Nanobody design against a YdhG-like protein from Thermosyntropha

The target is a YdhG-like domain-containing protein from Thermosyntropha, and the sequence used here may be just one domain of it. The site is a mostly helical surface with some adjoining loops. The binder is a nanobody of 126 residues, numbered sequentially along the chain and not by an antibody scheme.

Target sequence: MDLSRLLAQKHLYSEERLVEECHTLISRLYPGLAVRWAKIYGKRWAFIKGNQEGLSLHAEKYQLSPHIGIILDNPEAISPEDKKELLAALKECFNHGTG

Starting nanobody: EVQLQASGGGLVQAGGSLRLSCAASGRTDSIYAMAWFRQAPGKEREFVTAIKLLSNRTSYTDSVKGRFTISRDNAKNTVYLEMNSLKPEDTAVYYCATEAGSRGGGLSGAEQYDYWGQGTQVTVSS

This is the structural model for those sequences.
């Protein structure tokens, strides 16, 4: 719902600000999910934001846009259905009108 | 921190219809799910239906499938319960509830929900 409002207003935000707003919303919606964010430079992912607590050897990385990736450090803390729904909403959030 | 206001209950004859509303206010930016529960006299509170606010995915208890529909207004933190083909066994106090952040469980357990409305009475006469 509040992520839905952010989607409607995404063009008012810089990409950096959008990461901040999405991170806050995810930590409220999924308090047990450990999330990090990175900028993507070709094959290299450079860490920019997130909580490093509870790092897992099986962290999952998902590209959201050409420039932004998200890292789920404890993917077992979110159901597969919720993960699919969250990632779909985030990909839409970081795409500038390709939908 | 979330206040819930349920409305739309009343007395209706069997086969009739009612529409319940539940409006959420306060800290609504992290509501994961909204649900309807009901409690008949002498019975435990039971799950009726829920909706996840990110995806609009819904869940229904079997006894109401095909008769009840949960929906939401995307512009508001309001959910509706459209109740059709009402039966005397649907008579209960209907409660709306919210899960403020996912607790990792399913949608049907009352323990998943943090905030509750005061309820609205639905009475279905034969």

On the target, the site combines a hydrophobic patch (Leu3, Leu25, Leu29, Leu86 and Ala89), an acidic group (Glu81, Asp82 and Glu85), and Arg28, Tyr30 and Pro31 where a helix runs into a loop. Every structure and outcome here comes from computer prediction, and none has been checked by experiment. Each candidate is made from the best design so far, the working design, and compared with it.

We begin with Leu54Tyr in the nanobody's CDR2, where the leucine rests against the target's Leu3 and Glu85. Predicted affinity decreases sharply. The model finds no reliable way to dock this candidate, so we have no new contacts to inspect, but a rigid ring with a polar tip may fit poorly where leucine sat.

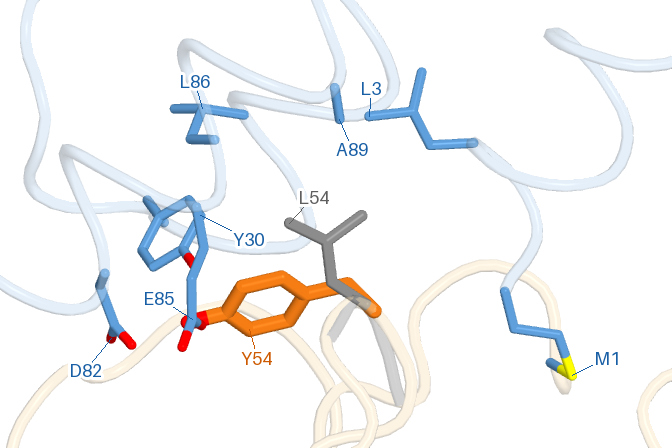
Leu54Tyr near target Leu3, Glu85 and Leu86, with the old side chain in gray, the new one in orange and target residues in blue. The close-ups each come from a single predicted structure, whose polar contacts are dashed; some don't hold up in repeat predictions, and the text doesn't count them.

The next candidate combines Ser30Ala and Tyr32Phe in CDR1 with Ala100Ser and Gly101Pro in CDR3. The serine lies against target Arg28, and the tyrosine packs on target Tyr30 and Asp82, hydrogen bonding to the latter. The CDR3 pair only grazes the region around target Arg28. The predicted effect is negative, and the binding pose becomes uncertain. Phenylalanine lacks the hydroxyl for that hydrogen bond and proline constrains the backbone, though we cannot separate these possible causes.

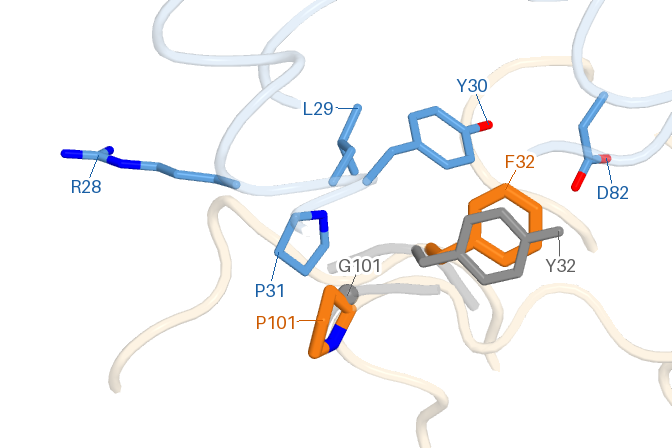
Tyr32Phe and Gly101Pro with target Arg28, Tyr30, Pro31 and Asp82.

Now consider Ser102Thr. This CDR3 serine makes a backbone-to-backbone hydrogen bond with target Leu29 and sits against target Tyr30. The result is a large predicted loss, with no dependable pose. Threonine adds only a methyl group, but branching so near the backbone probably interferes with the close approach of the two chains.

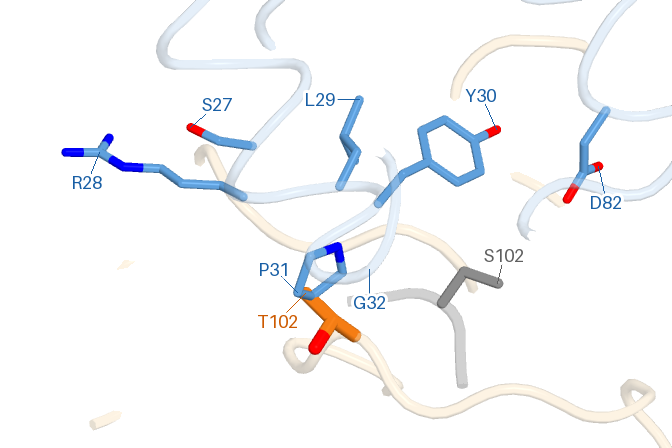
Ser102Thr with target Leu29, Tyr30 and Asp82.

Back in CDR2, Ser55Gln replaces a serine that touches target Glu85 and hydrogen bonds to it. The modelled interaction gets much weaker, and the nanobody cannot be placed with confidence. Glutamine can donate a hydrogen bond too, but its longer arm may put the donor in the wrong place.

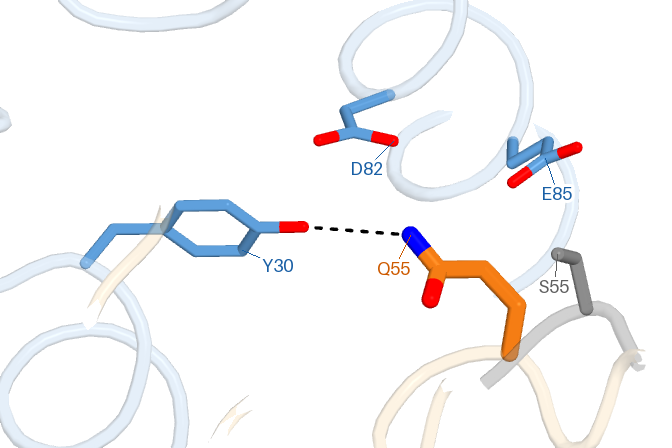
Ser55Gln with target Asp82 and Glu85.

Gly101Phe puts a side chain on a CDR3 glycine that only brushes target Arg28, Leu29 and Pro31. Predicted affinity increases, and this becomes the working design. The new ring packs against target Leu29 and Pro31, probably covering nonpolar surface that glycine left open. In CDR1, the nanobody's Arg27 is no longer near the like charge of target Arg28, and its Asp29 stops packing on that arginine while keeping their salt bridge.

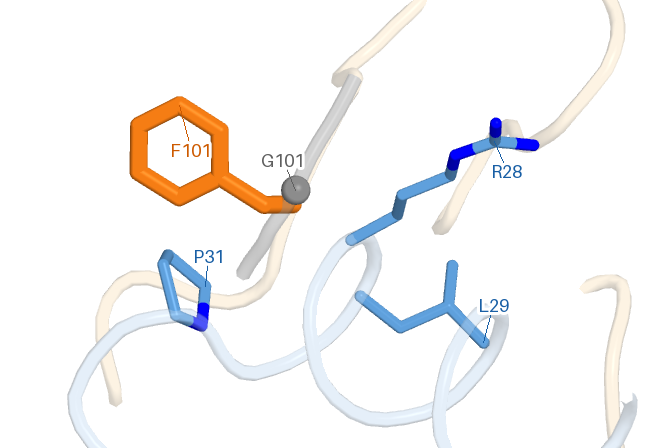
Gly101Phe with target Arg28, Leu29 and Pro31.

From there we try Asp29Asn, Ser30Trp, Lys52His and Phe101Arg together. The aspartate pairs with target Arg28, the serine lies on target Arg28 and Leu29, the lysine forms salt bridges with target Asp82 and Glu85, and the phenylalanine covers target Leu29 and Pro31. The predicted effect is strongly negative, and no trustworthy complex emerges. Giving up charge pairs, adding bulk and putting a charge on nonpolar surface could each contribute.

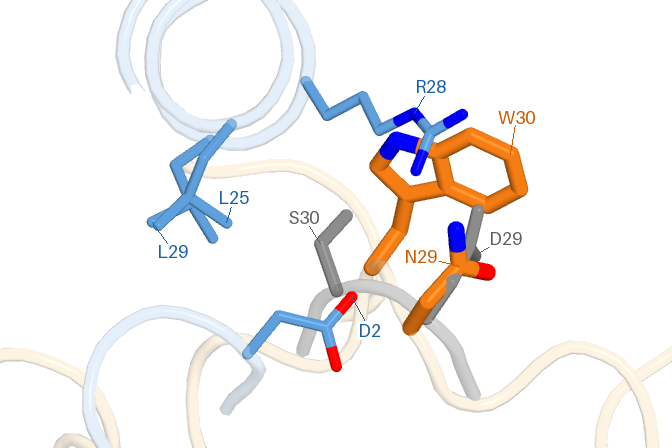
Ser30Trp and Asp29Asn with target Leu25, Arg28 and Leu29.

Another candidate carries Leu53Trp, Ala100Asn, Phe101Ala and Gly104Ser. The nanobody's Leu53 and Gly104 have no lasting contact, its Ala100 skims target Arg28 and Leu29, and its Phe101 lies on target Leu29 and Pro31. We get a predicted loss. The tryptophan gains a hydrogen bond to target Asp2, the asparagine hardly reaches the target, and the serine makes no steady contact. Alanine at 101 holds on to target Pro31 but loses Leu29, and the nanobody's Arg27 returns to the vicinity of target Arg28. This undoes much of what the phenylalanine brought, a plausible but unisolated cause.

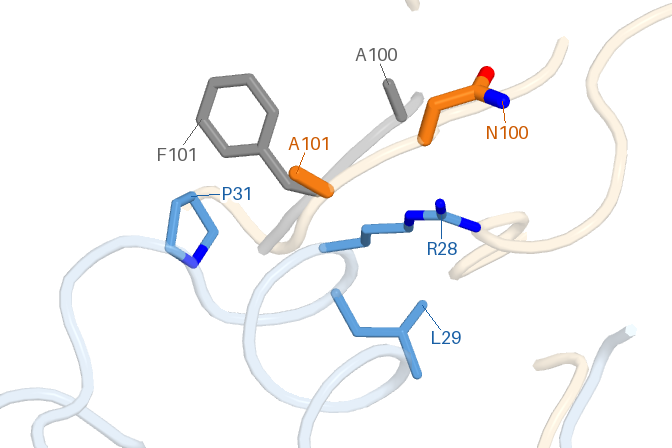
Phe101Ala and Ala100Asn with target Arg28, Leu29 and Pro31.

A related set pairs Leu53Trp and Phe101Ala with Ala100Asp and Gln112Asn. Of the old residues, only the phenylalanine packs firmly on the target, while the alanine grazes it and the other two make no steady contact. Predicted affinity falls steeply, leaving the pose unresolved. The ring is missing again, and an aspartate near target Leu29 may add a cost, though the comparison does not single it out.

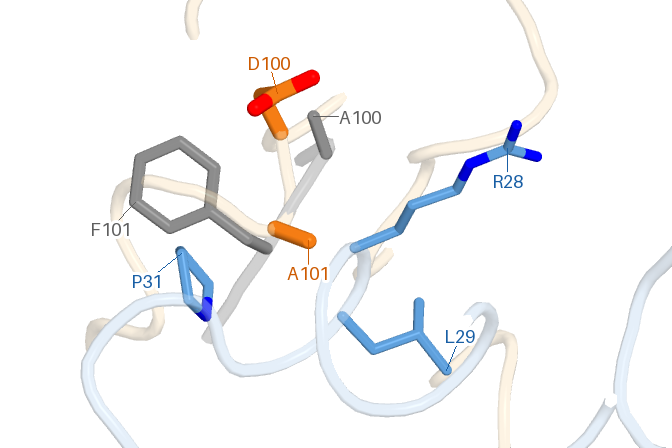
Phe101Ala and Ala100Asp with target Arg28, Leu29 and Pro31.

Ala100Val changes that alanine alone, a residue in only glancing contact with target Arg28 and Leu29. The predicted loss is large, and the model cannot settle on a pose. Such slight contacts do not explain it. Perhaps the CDR3 loop needs alanine here to hold its shape.

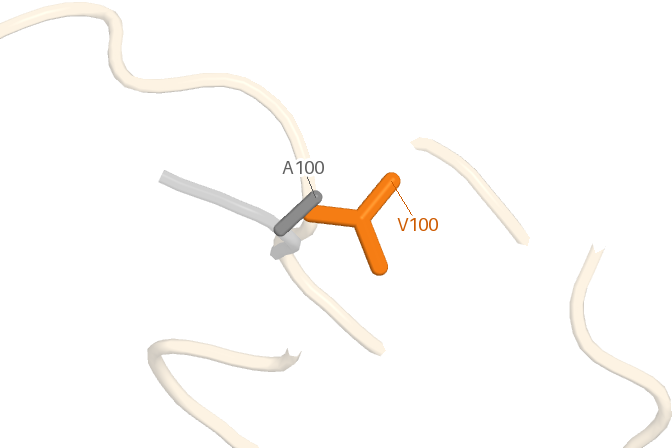
Ala100Val, with no target residue close enough to be drawn.

One position earlier, Glu99Met replaces a CDR3 glutamate that has no steady contact with the target. The modelled interaction gets stronger, and the mutation joins the working design. Methionine makes no steady contact either, so the explanation is indirect at best. Removing a negative charge may help near an acidic site, or the loop may be better supported.

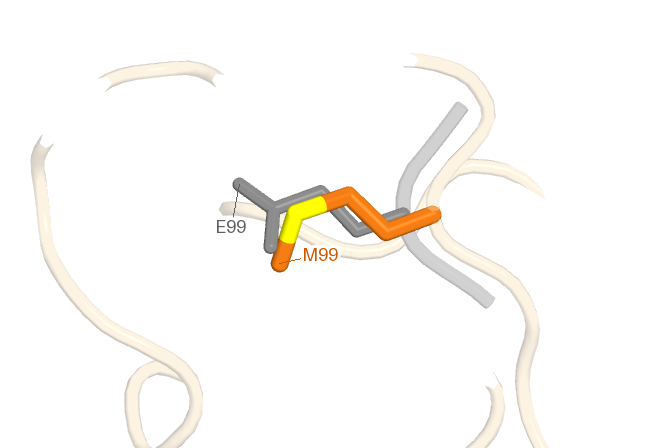
Glu99Met, with no target residue close enough to be drawn.

With Tyr32Lys we return to the CDR1 tyrosine that packs on target Tyr30 and hydrogen bonds to target Asp82. Predicted affinity decreases greatly, and no credible pose remains. Lysine could in principle pair with the aspartate, but it has no ring to offer. Together with the earlier candidate containing phenylalanine here, this suggests that both ring and hydroxyl may matter.

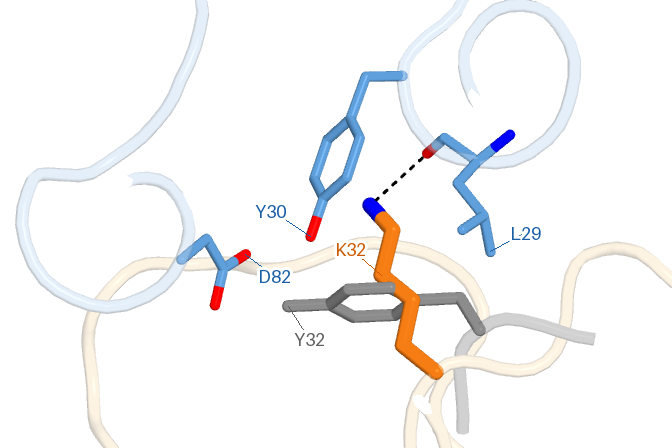
Tyr32Lys with target Leu29, Tyr30 and Asp82.

Next come Met34Val in CDR1 and Gly106Tyr, Gly109Arg and Gln112Tyr in CDR3, all at positions without sustained target contact. There is a predicted gain, and all four are carried forward. None of the new side chains holds a contact with the target, so contacts do not account for the result. Replacing glycines may stiffen CDR3 and the arginine may suit the acidic site, but the credit belongs to the set.

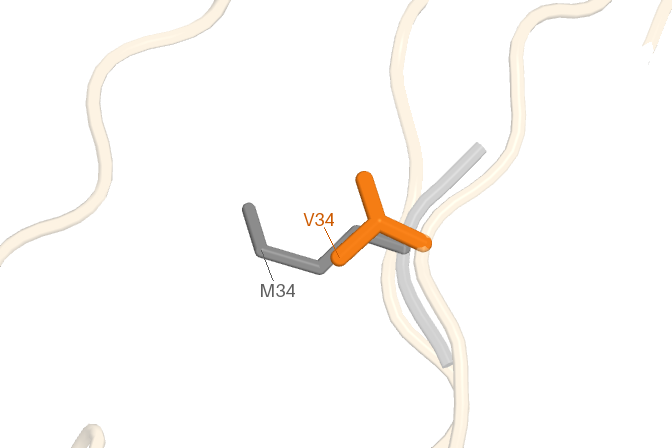
Met34Val, with no target residue close enough to be drawn.

Leu54Arg acts on a leucine that, in the current working design, nestles among target Leu3, Leu86 and Ala89. The predicted effect is heavily negative, and docking is unreliable. Although target acids are nearby, the immediate surroundings are hydrophobic. As with tyrosine, a larger and more polar side chain seems unsuited to them.

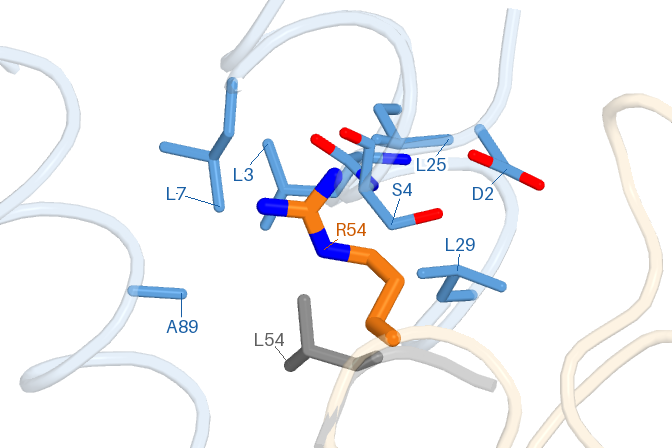
Leu54Arg with target Leu3, Leu25, Leu29 and Ala89.

We then combine Asp29Asn, Tyr32Thr, Ala100Phe and Phe101Leu. The aspartate now has a backbone hydrogen bond with target Met1 as well as its salt bridge to target Arg28. The tyrosine engages target Tyr30 and Asp82, the alanine grazes target Arg28 and Leu29, and the phenylalanine covers target Leu29 and Pro31. The modelled interaction weakens greatly, with no convincing pose. Positions 32 and 100 have each already resisted a single mutation, so either could be responsible, as could the lost charge or the lost ring at 101.

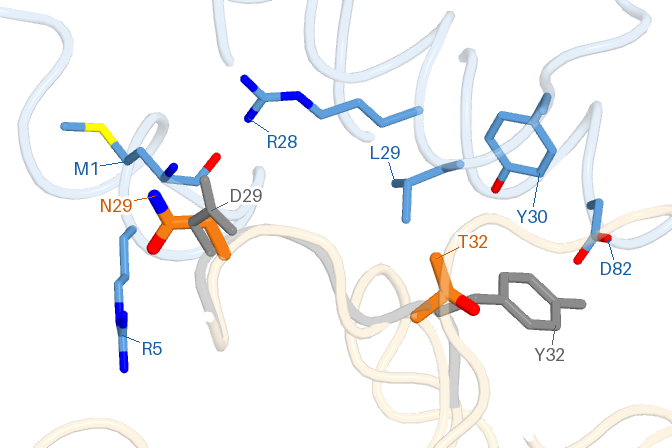
Asp29Asn and Tyr32Thr with target Met1, Arg28, Tyr30 and Asp82.

Ser55Thr adds a methyl group to the serine that hydrogen bonds to target Glu85. Predicted affinity decreases. Threonine still touches that glutamate, but the hydrogen bond is gone, and the nanobody's Arg57 loses its salt bridge to target Glu81. Taken with the glutamine result, this suggests that the position needs a precisely placed donor, and merely having one is not enough.

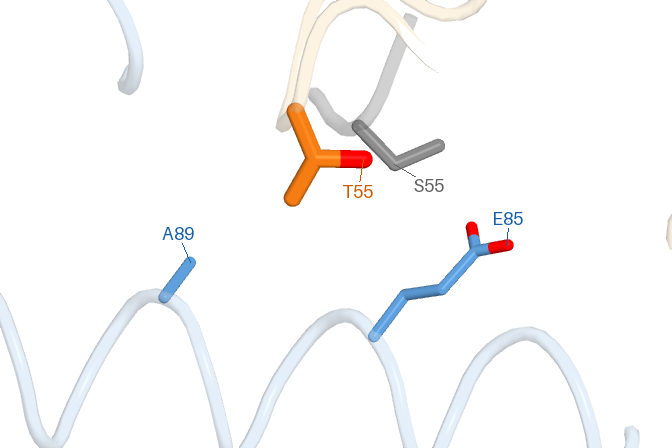
Ser55Thr with target Glu85 and Ala89.

The following candidate has Thr28Phe, Leu54Ile, Ser55Asp and Phe101Met. The threonine has no regular contact, the leucine sits among target Leu3, Leu86 and Ala89, the serine bonds to target Glu85, and the phenylalanine rests on target Leu29 and Pro31. A large predicted loss follows, and the pose is undetermined. Aspartate facing a glutamate is a natural suspect because like charges repel, but the reshaped hydrophobic side chains may also contribute.

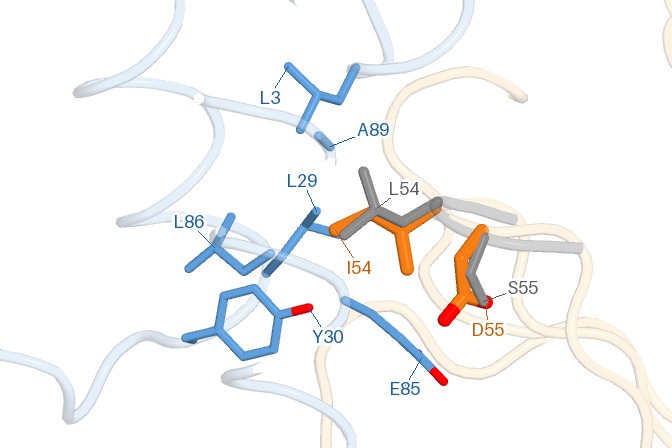
Leu54Ile and Ser55Asp with target Leu3, Glu85, Leu86 and Ala89.

Now take Asp29Val, Leu54His, Arg57Glu and Ser102Ile. The aspartate holds target Met1 and Arg28, the leucine occupies the hydrophobic patch, and the arginine forms salt bridges with target Glu81 and Glu85. The serine, besides meeting target Leu29 and Tyr30, now hydrogen bonds to target Asp82. The modelled interaction becomes far weaker, and the model offers no firm placement. The charge reversal at 57 probably brings repulsion, and isoleucine repeats the branching seen with threonine at 102, though neither is tested alone.

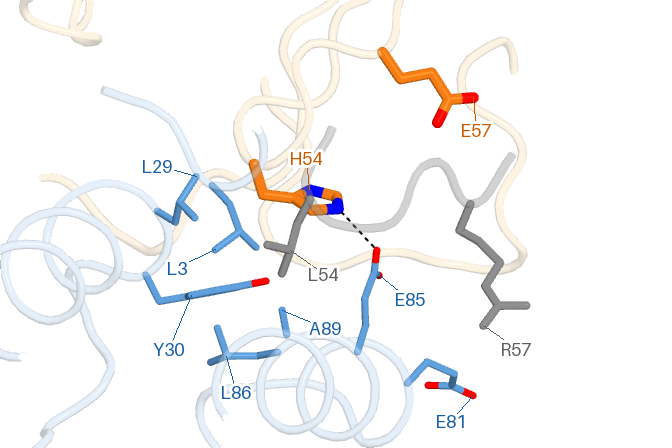
Leu54His and Arg57Glu with target Leu3, Glu81, Glu85 and Leu86.

Leu54His also appears with Arg57Tyr, Ser102Asp and Gly104Phe. The leucine, arginine and serine have the contacts just described, and the glycine lightly touches target Ser79. Predicted affinity drops a long way, again without a reliable pose. Aspartate at 102 would face target Asp82, tyrosine cannot make the arginine's salt bridges, and histidine is a polar stand-in for leucine. Any of these, or the added bulk at 104, may be involved.

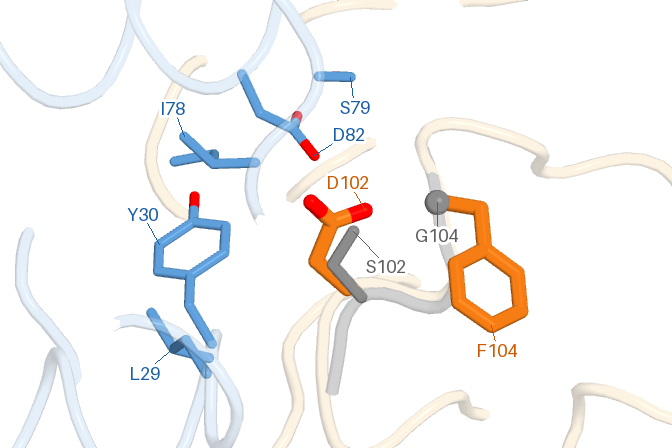
Gly104Phe and Ser102Asp with target Tyr30, Ser79 and Asp82.

The best design overall therefore carries Met34Val, Glu99Met, Gly101Phe, Gly106Tyr, Gly109Arg and Gln112Tyr. Its predicted affinity is far above that of the starting nanobody, although confidence in the modelled interface is only moderate.

Final nanobody: EVQLQASGGGLVQAGGSLRLSCAASGRTDSIYAVAWFRQAPGKEREFVTAIKLLSNRTSYTDSVKGRFTISRDNAKNTVYLEMNSLKPEDTAVYYCATMAFSRGGYLSRAEYYDYWGQGTQVTVSS

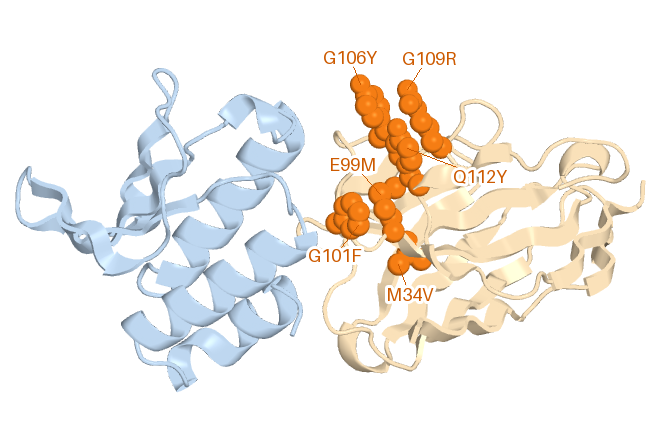
The whole final complex, with the target in pale blue, the nanobody in pale orange and side chains that differ from the start as orange spheres.

So what does this target want? The predictions favor hydrophobic side chains in two places: leucine at nanobody position 54, against target Leu3, Leu86 and Ala89, and phenylalanine at 101, over target Leu29 and Pro31. They favor tyrosine at 32, against target Tyr30 and Asp82, and small, unbranched serines at 55 and 102, which hydrogen bond to target Glu85 and to target Leu29 and Asp82 respectively.

Complementary charges surround these contacts. The nanobody's Lys52 and Arg57 meet the target's acidic group, its Asp29 pairs with target Arg28, and its framework Arg72 reaches target Asp2 and Ser4, although none of these is tested by a single mutation. The predictions argue against large polar residues at 54, branching at 55, 100 or 102, and removing the ring at 32, and they more tentatively disfavor acids facing the target's acids. They favor keeping that core intact, filling the open nonpolar surface beside it, and exploring positions without direct contact, especially in CDR3.